# Side-chain choices in a minibinder against a bacterial N-acetyltransferase

A helical tyrosine, surrounded by small glycine and alanine residues, was the landmark of this site on a bacterial N-acetyltransferase. A glycine-rich loop and a pair of arginines lay nearby. All structures and binding changes here came from computational assessment of predicted complexes, and none was measured.

Target: MSELRDTGERYEMDEQGQTSWADYRRTGERLYIDHVESPPALRGTGAAGRLMAALSADARAKNLRLTPICGYAAAWLRRSREFRDLVG

Starting minibinder, 89 residues: SEEASEELIRRIKELAEQIQPLAEELLRRDPRNPEVVEIYDFMDRQFFRPIRRNPGYLDQYDDDMLEVLYEDHVEVLEELREIRREMYQ

A model of the two together, with the target as the first chain:
Amino acid sequence: MSELRDTGERYEMDEQGQTSWADYRRTGERLYIDHVESPPALRGTGAAGRLMAALSADARAKNLRLTPICGYAAAWLRRSREFRDLVG
Amino acid sequence: SEEASEELIRRIKELAEQIQPLAEELLRRDPRNPEVVEIYDFMDRQFFRPIRRNPGYLDQYDDDMLEVLYEDHVEVLEELREIRREMYQ
């Protein structure tokens, strides 16, 4: 069971006992996504993408916009038809 | 896999080597084109300069992240080629 946690400094998601995370800074109604990482044990499983989808859904639920500073986050959001409207 | 990651890294670098001179060509022709300026500034900050400073820069990404980066680079190159075609109409 995957659960997204928001610590106030990063989003965390556990899968199979391993944690992926996205570091962020919040300014008003905007999150700046600085870094996205998955542990080696989750390589090739799509964990970073599932983390991005979960945090984007959470941002939408909270009426937040996303500014991807991290190159992966930016690429992922540009390719997401569901969530790319949050950028900007 | 390690082999898939190495191949994706090679392909991303090849695409970056095509993207950079094309974006620079378009900016020489239309220096304030908002689409090209935005693409160039982001790609330069996130890929062109970091790769130039550290050839191992992309090693930090695992293969599923590299696949997303690869596909995005393909789309960026195609977008720039379309902008070029429009500029030369």

Each mutant was built on and compared with the incumbent, the best design up to that point. All substitutions were in the binder.

## Binder helix 3 and its neighbours

L69G made predicted binding much weaker. Binder Leu69 had only grazed target Gly71, Tyr72 and Ala75, yet the mutant could not be placed reliably. Glycine may have destabilized helix 3 or left a hole in the binder's own packing.

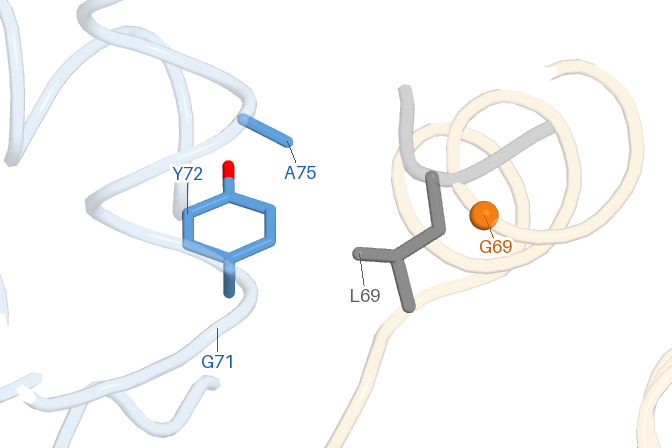
L69G beside target Gly71, Tyr72 and Ala75, with the old side chain gray, the new orange and target residues blue. Here and below, any dashes link polar atoms that lie close in one sampled model; a bond that most other predictions lack is treated as absent in the text.

D64A was also far inferior by the score. Binder Asp64, on helix 3, had rested against target Gly44 and hydrogen-bonded to the Gly46 backbone. Alanine's side chain cannot accept a hydrogen bond, which may explain why no dependable complex emerged.

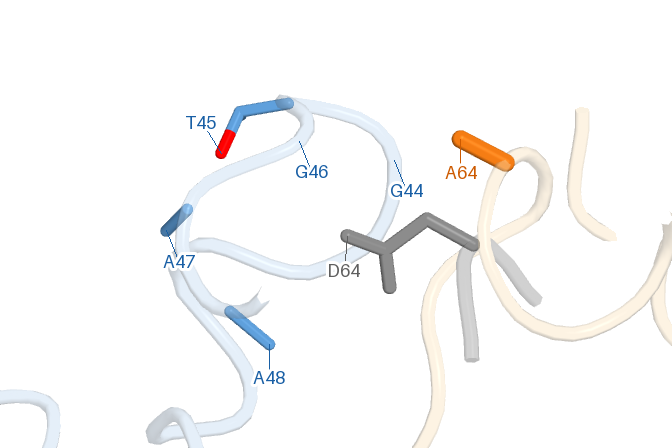
D64A at target residues Gly44 through Ala48.

With M65F, predicted affinity fell sharply. Binder Met65 had lain against target Ala48 and Tyr72. The mutant's binding mode was uncertain, but a rigid ring plausibly did not fit where a flexible chain had.

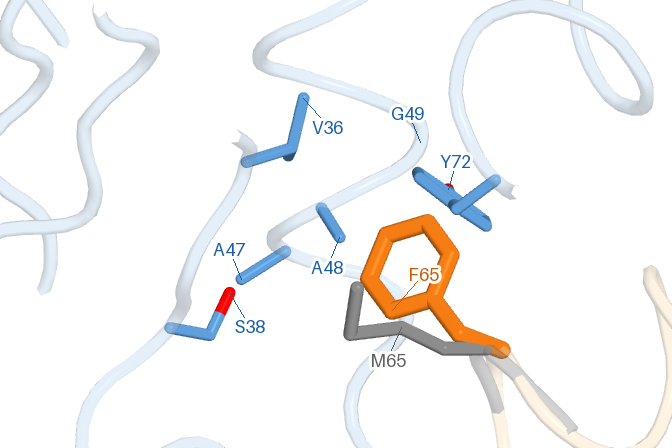
M65F laid onto the earlier pose, near target Val36, Ala48 and Tyr72.

F47S+V68R+D72S badly underperformed in silico. Binder Phe47 had covered target Gly71, binder Val68 had met target Tyr72, Ala75 and Trp76, and binder Asp72 had paired with target Arg78. No convincing complex remained, and the costs of lost packing and altered charge could not be separated.

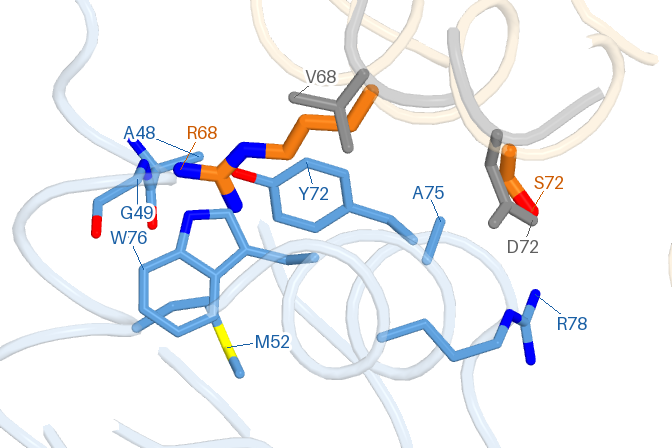
V68R and D72S overlaid on the earlier pose, with target Tyr72, Ala75, Trp76 and Arg78.

D64Y was predicted to be severely damaging. A bulky neutral ring replaced the carboxylate that had bonded to the target's glycine-rich loop, and the binder's placement became unreliable. Tyrosine's hydroxyl was apparently no substitute.

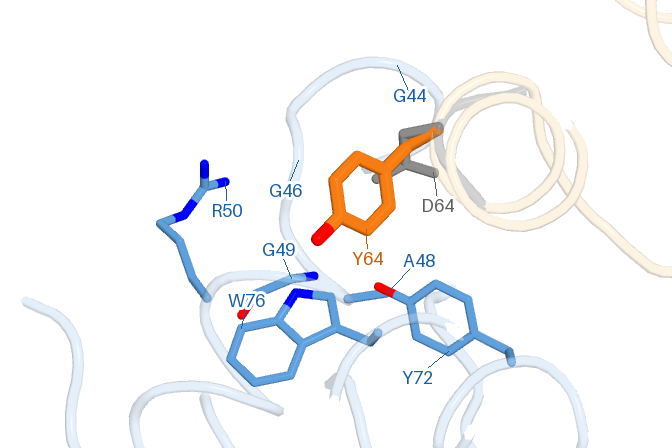
D64Y on the earlier pose, beside target Gly44, Gly46 and Ala48.

Predicted binding was far weaker for D62L. Asp62, in the binder loop preceding helix 3, had leaned on target Arg43. The mutant had no trustworthy pose, perhaps because leucine removed a favorable charge near that arginine.

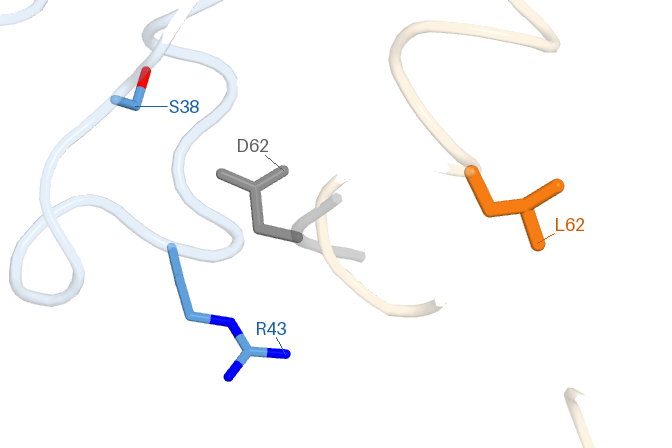
D62L superimposed on the earlier pose, near target Ser38 and Arg43.

E75V was predicted to be tolerated, without displacing the incumbent. Binder Glu75 had formed a salt bridge with target Arg79, whereas valine made no lasting contact. That bridge seemed dispensable, as ion pairs competing with water often are.

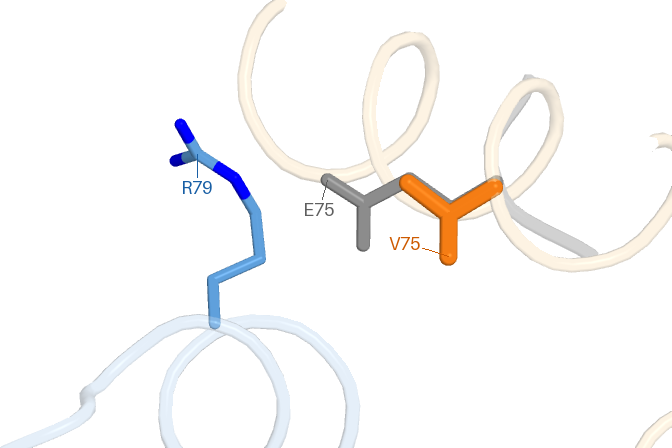
E75V next to target Arg79.

Q46K+D62H+D64L was markedly inferior by the score. It replaced the binder's partners for target Ile69 and Gly71, Arg43, and the glycine-rich loop, leaving no well-defined complex. Losing either aspartate could have sufficed, given the earlier mutants, so lysine's effect remained unknown.

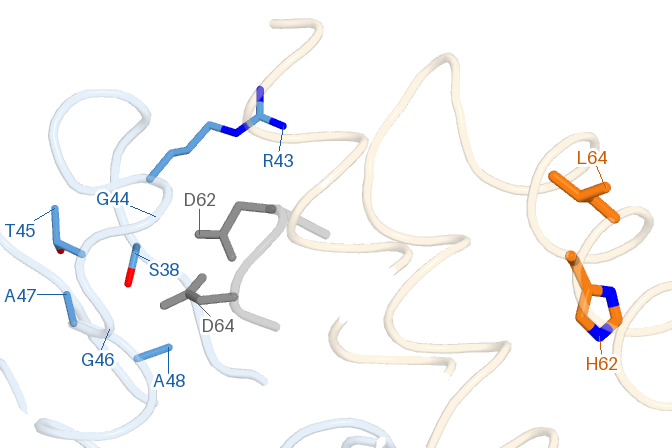
D64L and D62H on the earlier pose, with target Arg43, Gly44 and Gly46.

D64I sent predicted affinity steeply down. Branched, nonpolar isoleucine could not reproduce the hydrogen bond to target Gly46, and no credible pose resulted. Alongside alanine and tyrosine, it suggested that this position needed suitable polar chemistry, whatever the size.

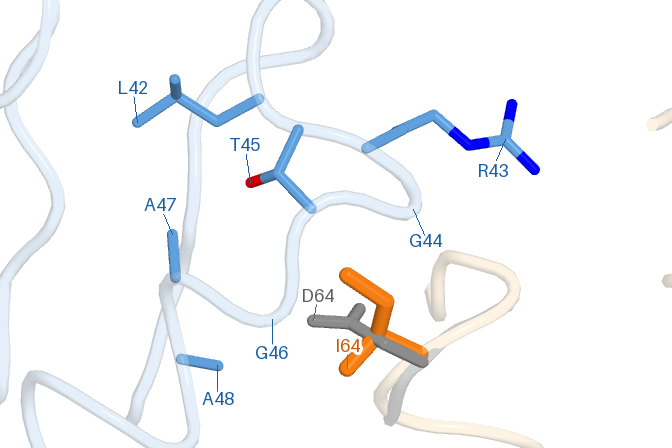
D64I laid onto the earlier pose, along target Leu42 through Ala48.

## Binder helix 2 and the target's arginine pair

Q46H strongly outperformed the starting design in silico and became the incumbent. Binder Gln46, on helix 2, had hydrogen-bonded to the backbone of target Ile69 and Gly71. Histidine instead packed against both and reached target Ala74. Its flat ring probably suited the shallow surface left by glycine and alanine.

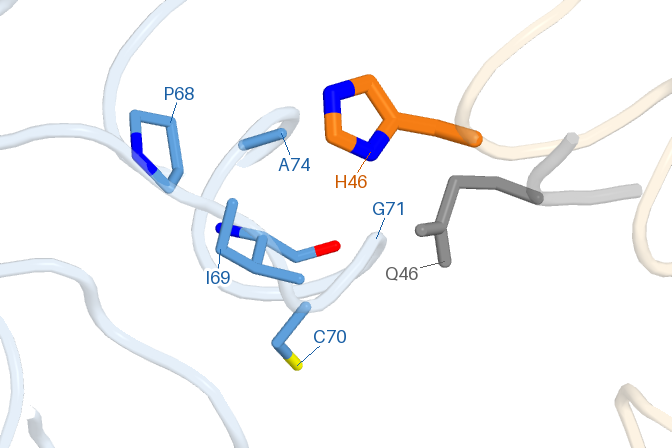
Q46H near target Pro68, Ile69, Gly71 and Ala74.

Predicted affinity rose greatly with F42D+M65Q+E71L, and all three substitutions were carried forward. Binder Asp42 formed a salt bridge with target Arg78, where phenylalanine had packed on Ala74 and Arg78. Binder Gln65 stayed against target Tyr72 and exchanged packing on Val36 and Ala48 for a hydrogen bond to the Val36 backbone. Binder Leu71 lay against target Arg79, as glutamate had.

Elsewhere, binder His46 gained a hydrogen bond to the target's Pro68 backbone and binder Asp62 a salt bridge to target Arg43, while binder Glu79 lost its bridge to target Arg78. Better matching of the arginines may have helped, but this mutant isolated no single cause.

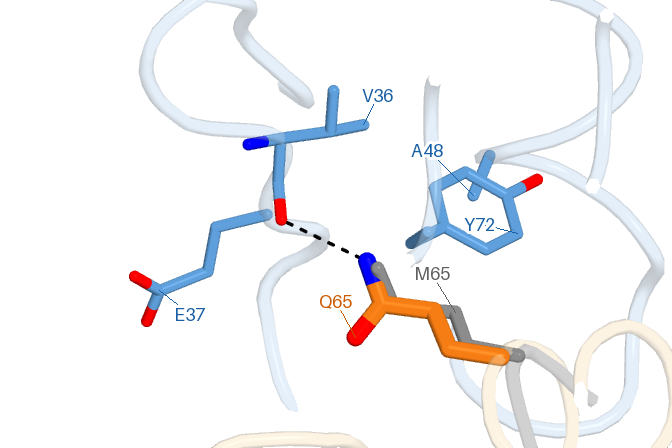
M65Q among target Val36, Glu37, Ala48 and Tyr72.

D72L left predicted binding about level and was not kept. Leucine preserved packing on target Ala75 and Arg79 and touched Arg78 without the former salt bridge. Binder Glu38 picked up a bridge to that arginine, possibly compensating, while binder His46 lost its hold on target Pro68 and Gly71.

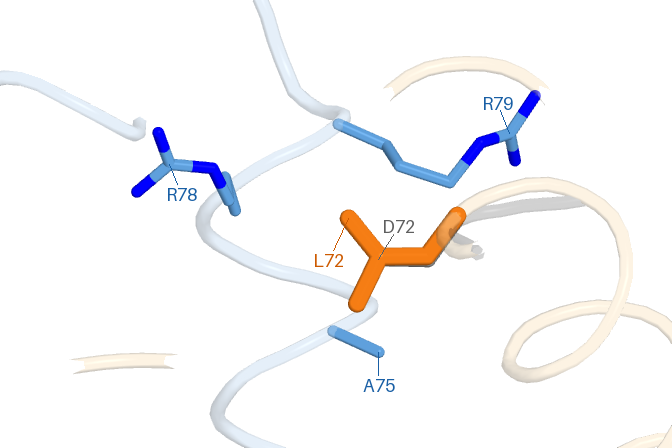
D72L facing target Ala75, Arg78 and Arg79.

R52E was roughly neutral by the score, so the incumbent stayed. Neither side chain at this helix 2 position steadily touched the target. Binder Asp64 lost hydrogen bonds to target Thr45 and Gly46, and the contacts did not explain why that cost so little.

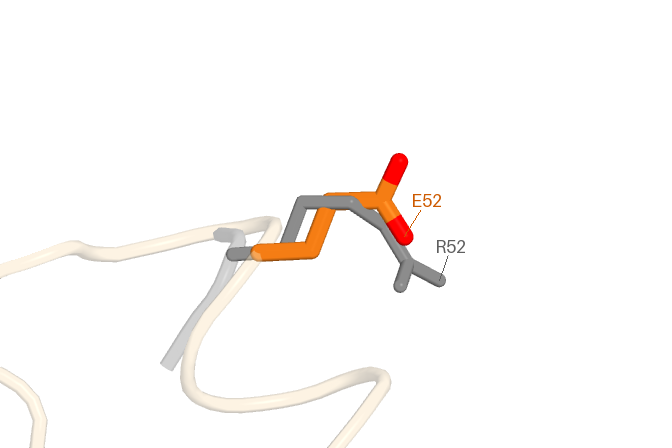
R52E, with no target residue close enough to draw.

## Around target Val36, Tyr72 and the glycine-rich loop

Q65M+L71I+V76E was predicted to be highly damaging. Binder Met65 traded the backbone bond to target Val36 for packing, binder Ile71 still met target Arg79, and binder Glu76 turned packing on target Arg78 into a salt bridge. However, binder Asp72 and Glu75 stopped packing on target Arg79, and the bridge to target Arg43 disappeared. A poorer fit around the arginine pair was one possible explanation.

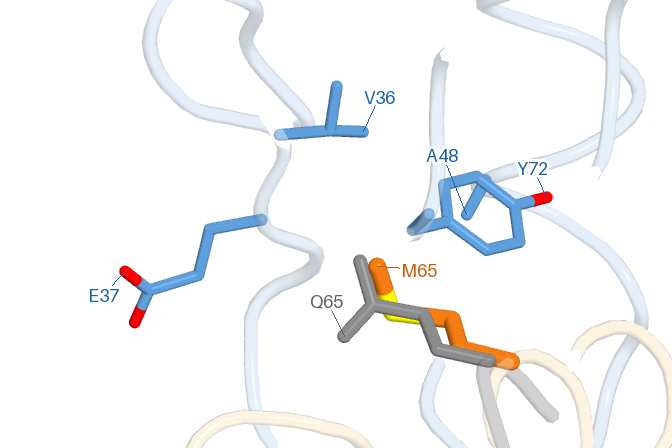
Q65M with target Val36, Glu37, Ala48 and Tyr72.

Predicted affinity hardly moved with V68I, and valine was retained. Both side chains contacted target Tyr72, Ala75 and Trp76, so this hydrophobic patch seemed to accommodate an extra carbon without rewarding it.

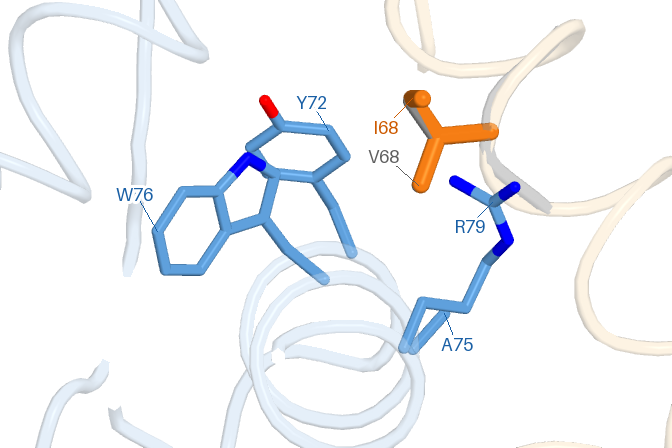
V68I against target Tyr72, Ala75, Trp76 and Arg79.

Q65L+L71Q+E75Q underperformed by a wide margin in silico. Binder Leu65 packed on target Ala48 and Tyr72 but lacked the bond to Val36. Binder Gln71 and Gln75 both hydrogen-bonded to target Arg79, in place of leucine's nonpolar surface and glutamate's salt bridge. Since E75V had been tolerated in an earlier background, the other two substitutions were likelier culprits.

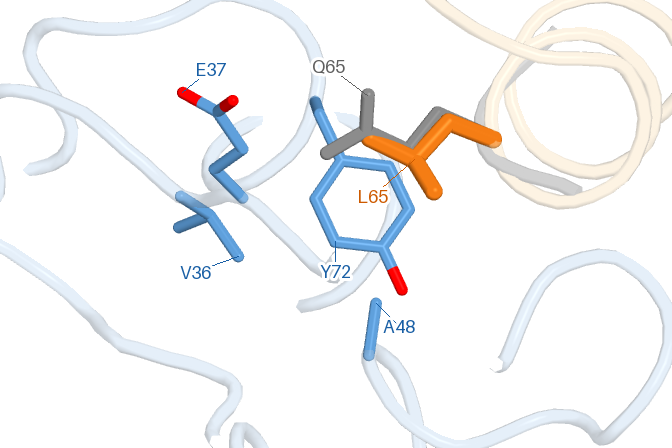
Q65L beside target Val36, Ala48 and Tyr72.

Q65M alone was about equal by the score and was not adopted. Methionine's packing on target Val36 and Ala48 apparently offset the missing backbone bond, even though binder Asp62 again lost its bridge to target Arg43. By inference, the earlier triple containing Q65M had suffered from L71I, V76E or their combination. Likewise, the gain accompanying M65Q probably owed more to F42D, E71L or both.

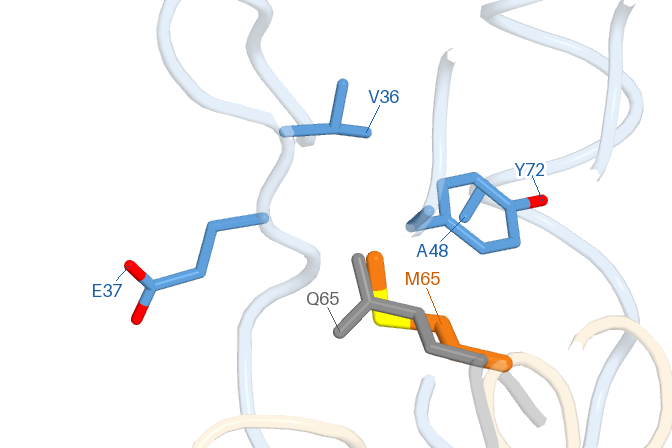
Q65M near target Val36, Ala48 and Tyr72.

M43E+Y61F+D64E gave weaker predicted binding and was set aside. Binder Glu43 touched target Thr67, where methionine had brushed Arg78. Binder Phe61 stayed on target Tyr72 but lost tyrosine's bond to the Gly71 backbone. Binder Glu64 kept hydrogen bonds to target Gly44 and Gly46 but missed Thr45. Binder His46 also lost contact with target Pro68, Gly71 and Ala74, so several losses could have contributed.

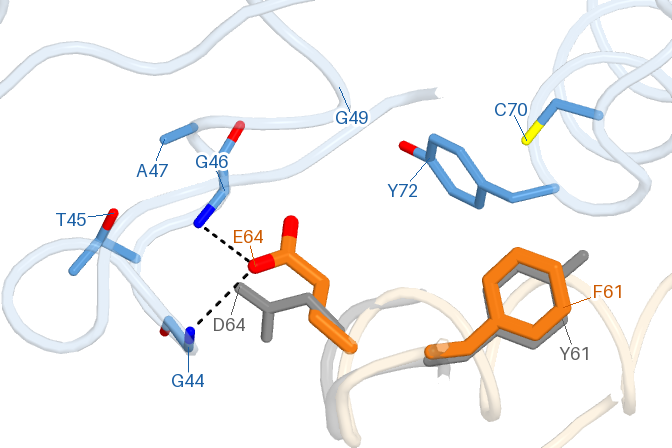
D64E and Y61F with target Gly44, Thr45, Gly46 and Tyr72.

## The interface as a whole

The best design overall carried F42D+Q46H+M65Q+E71L, and its predicted binding was far stronger than the starting design's.

Final sequence: SEEASEELIRRIKELAEQIQPLAEELLRRDPRNPEVVEIYDDMDRHFFRPIRRNPGYLDQYDDDQLEVLYLDHVEVLEELREIRREMYQ

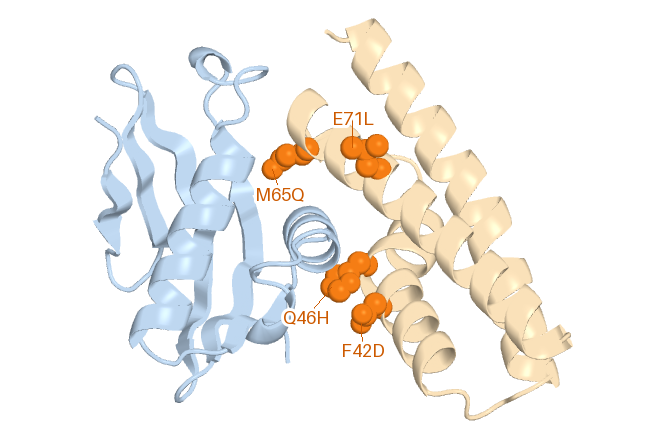
The final complex, with the target pale blue, the binder pale orange and side chains differing from the start as orange spheres.

The predictions favored a binder that engaged the target's exposed backbone. Binder Asp64 offered a short carboxylate to target Gly44, Thr45 and Gly46, while binder His46, the clearest isolated gain, laid a ring over target Gly71 and Ala74. Around target Tyr72, the favored binder residues were valine or isoleucine at 68 and flexible glutamine or methionine at 65, with Leu69 probably supporting the helix.

For the target's arginines, the predictions favored binder Asp62 opposite Arg43, binder Asp42 opposite Arg78 and binder Leu71 along Arg79. Support for the last two, as for binder Phe47 and Tyr61, came only from combined substitutions, and the salt bridges from binder positions 72 and 75 appeared individually expendable. The computed results argued against alanine or bulky neutral residues at binder position 64, leucine at 62, phenylalanine at 65 and glycine at 69.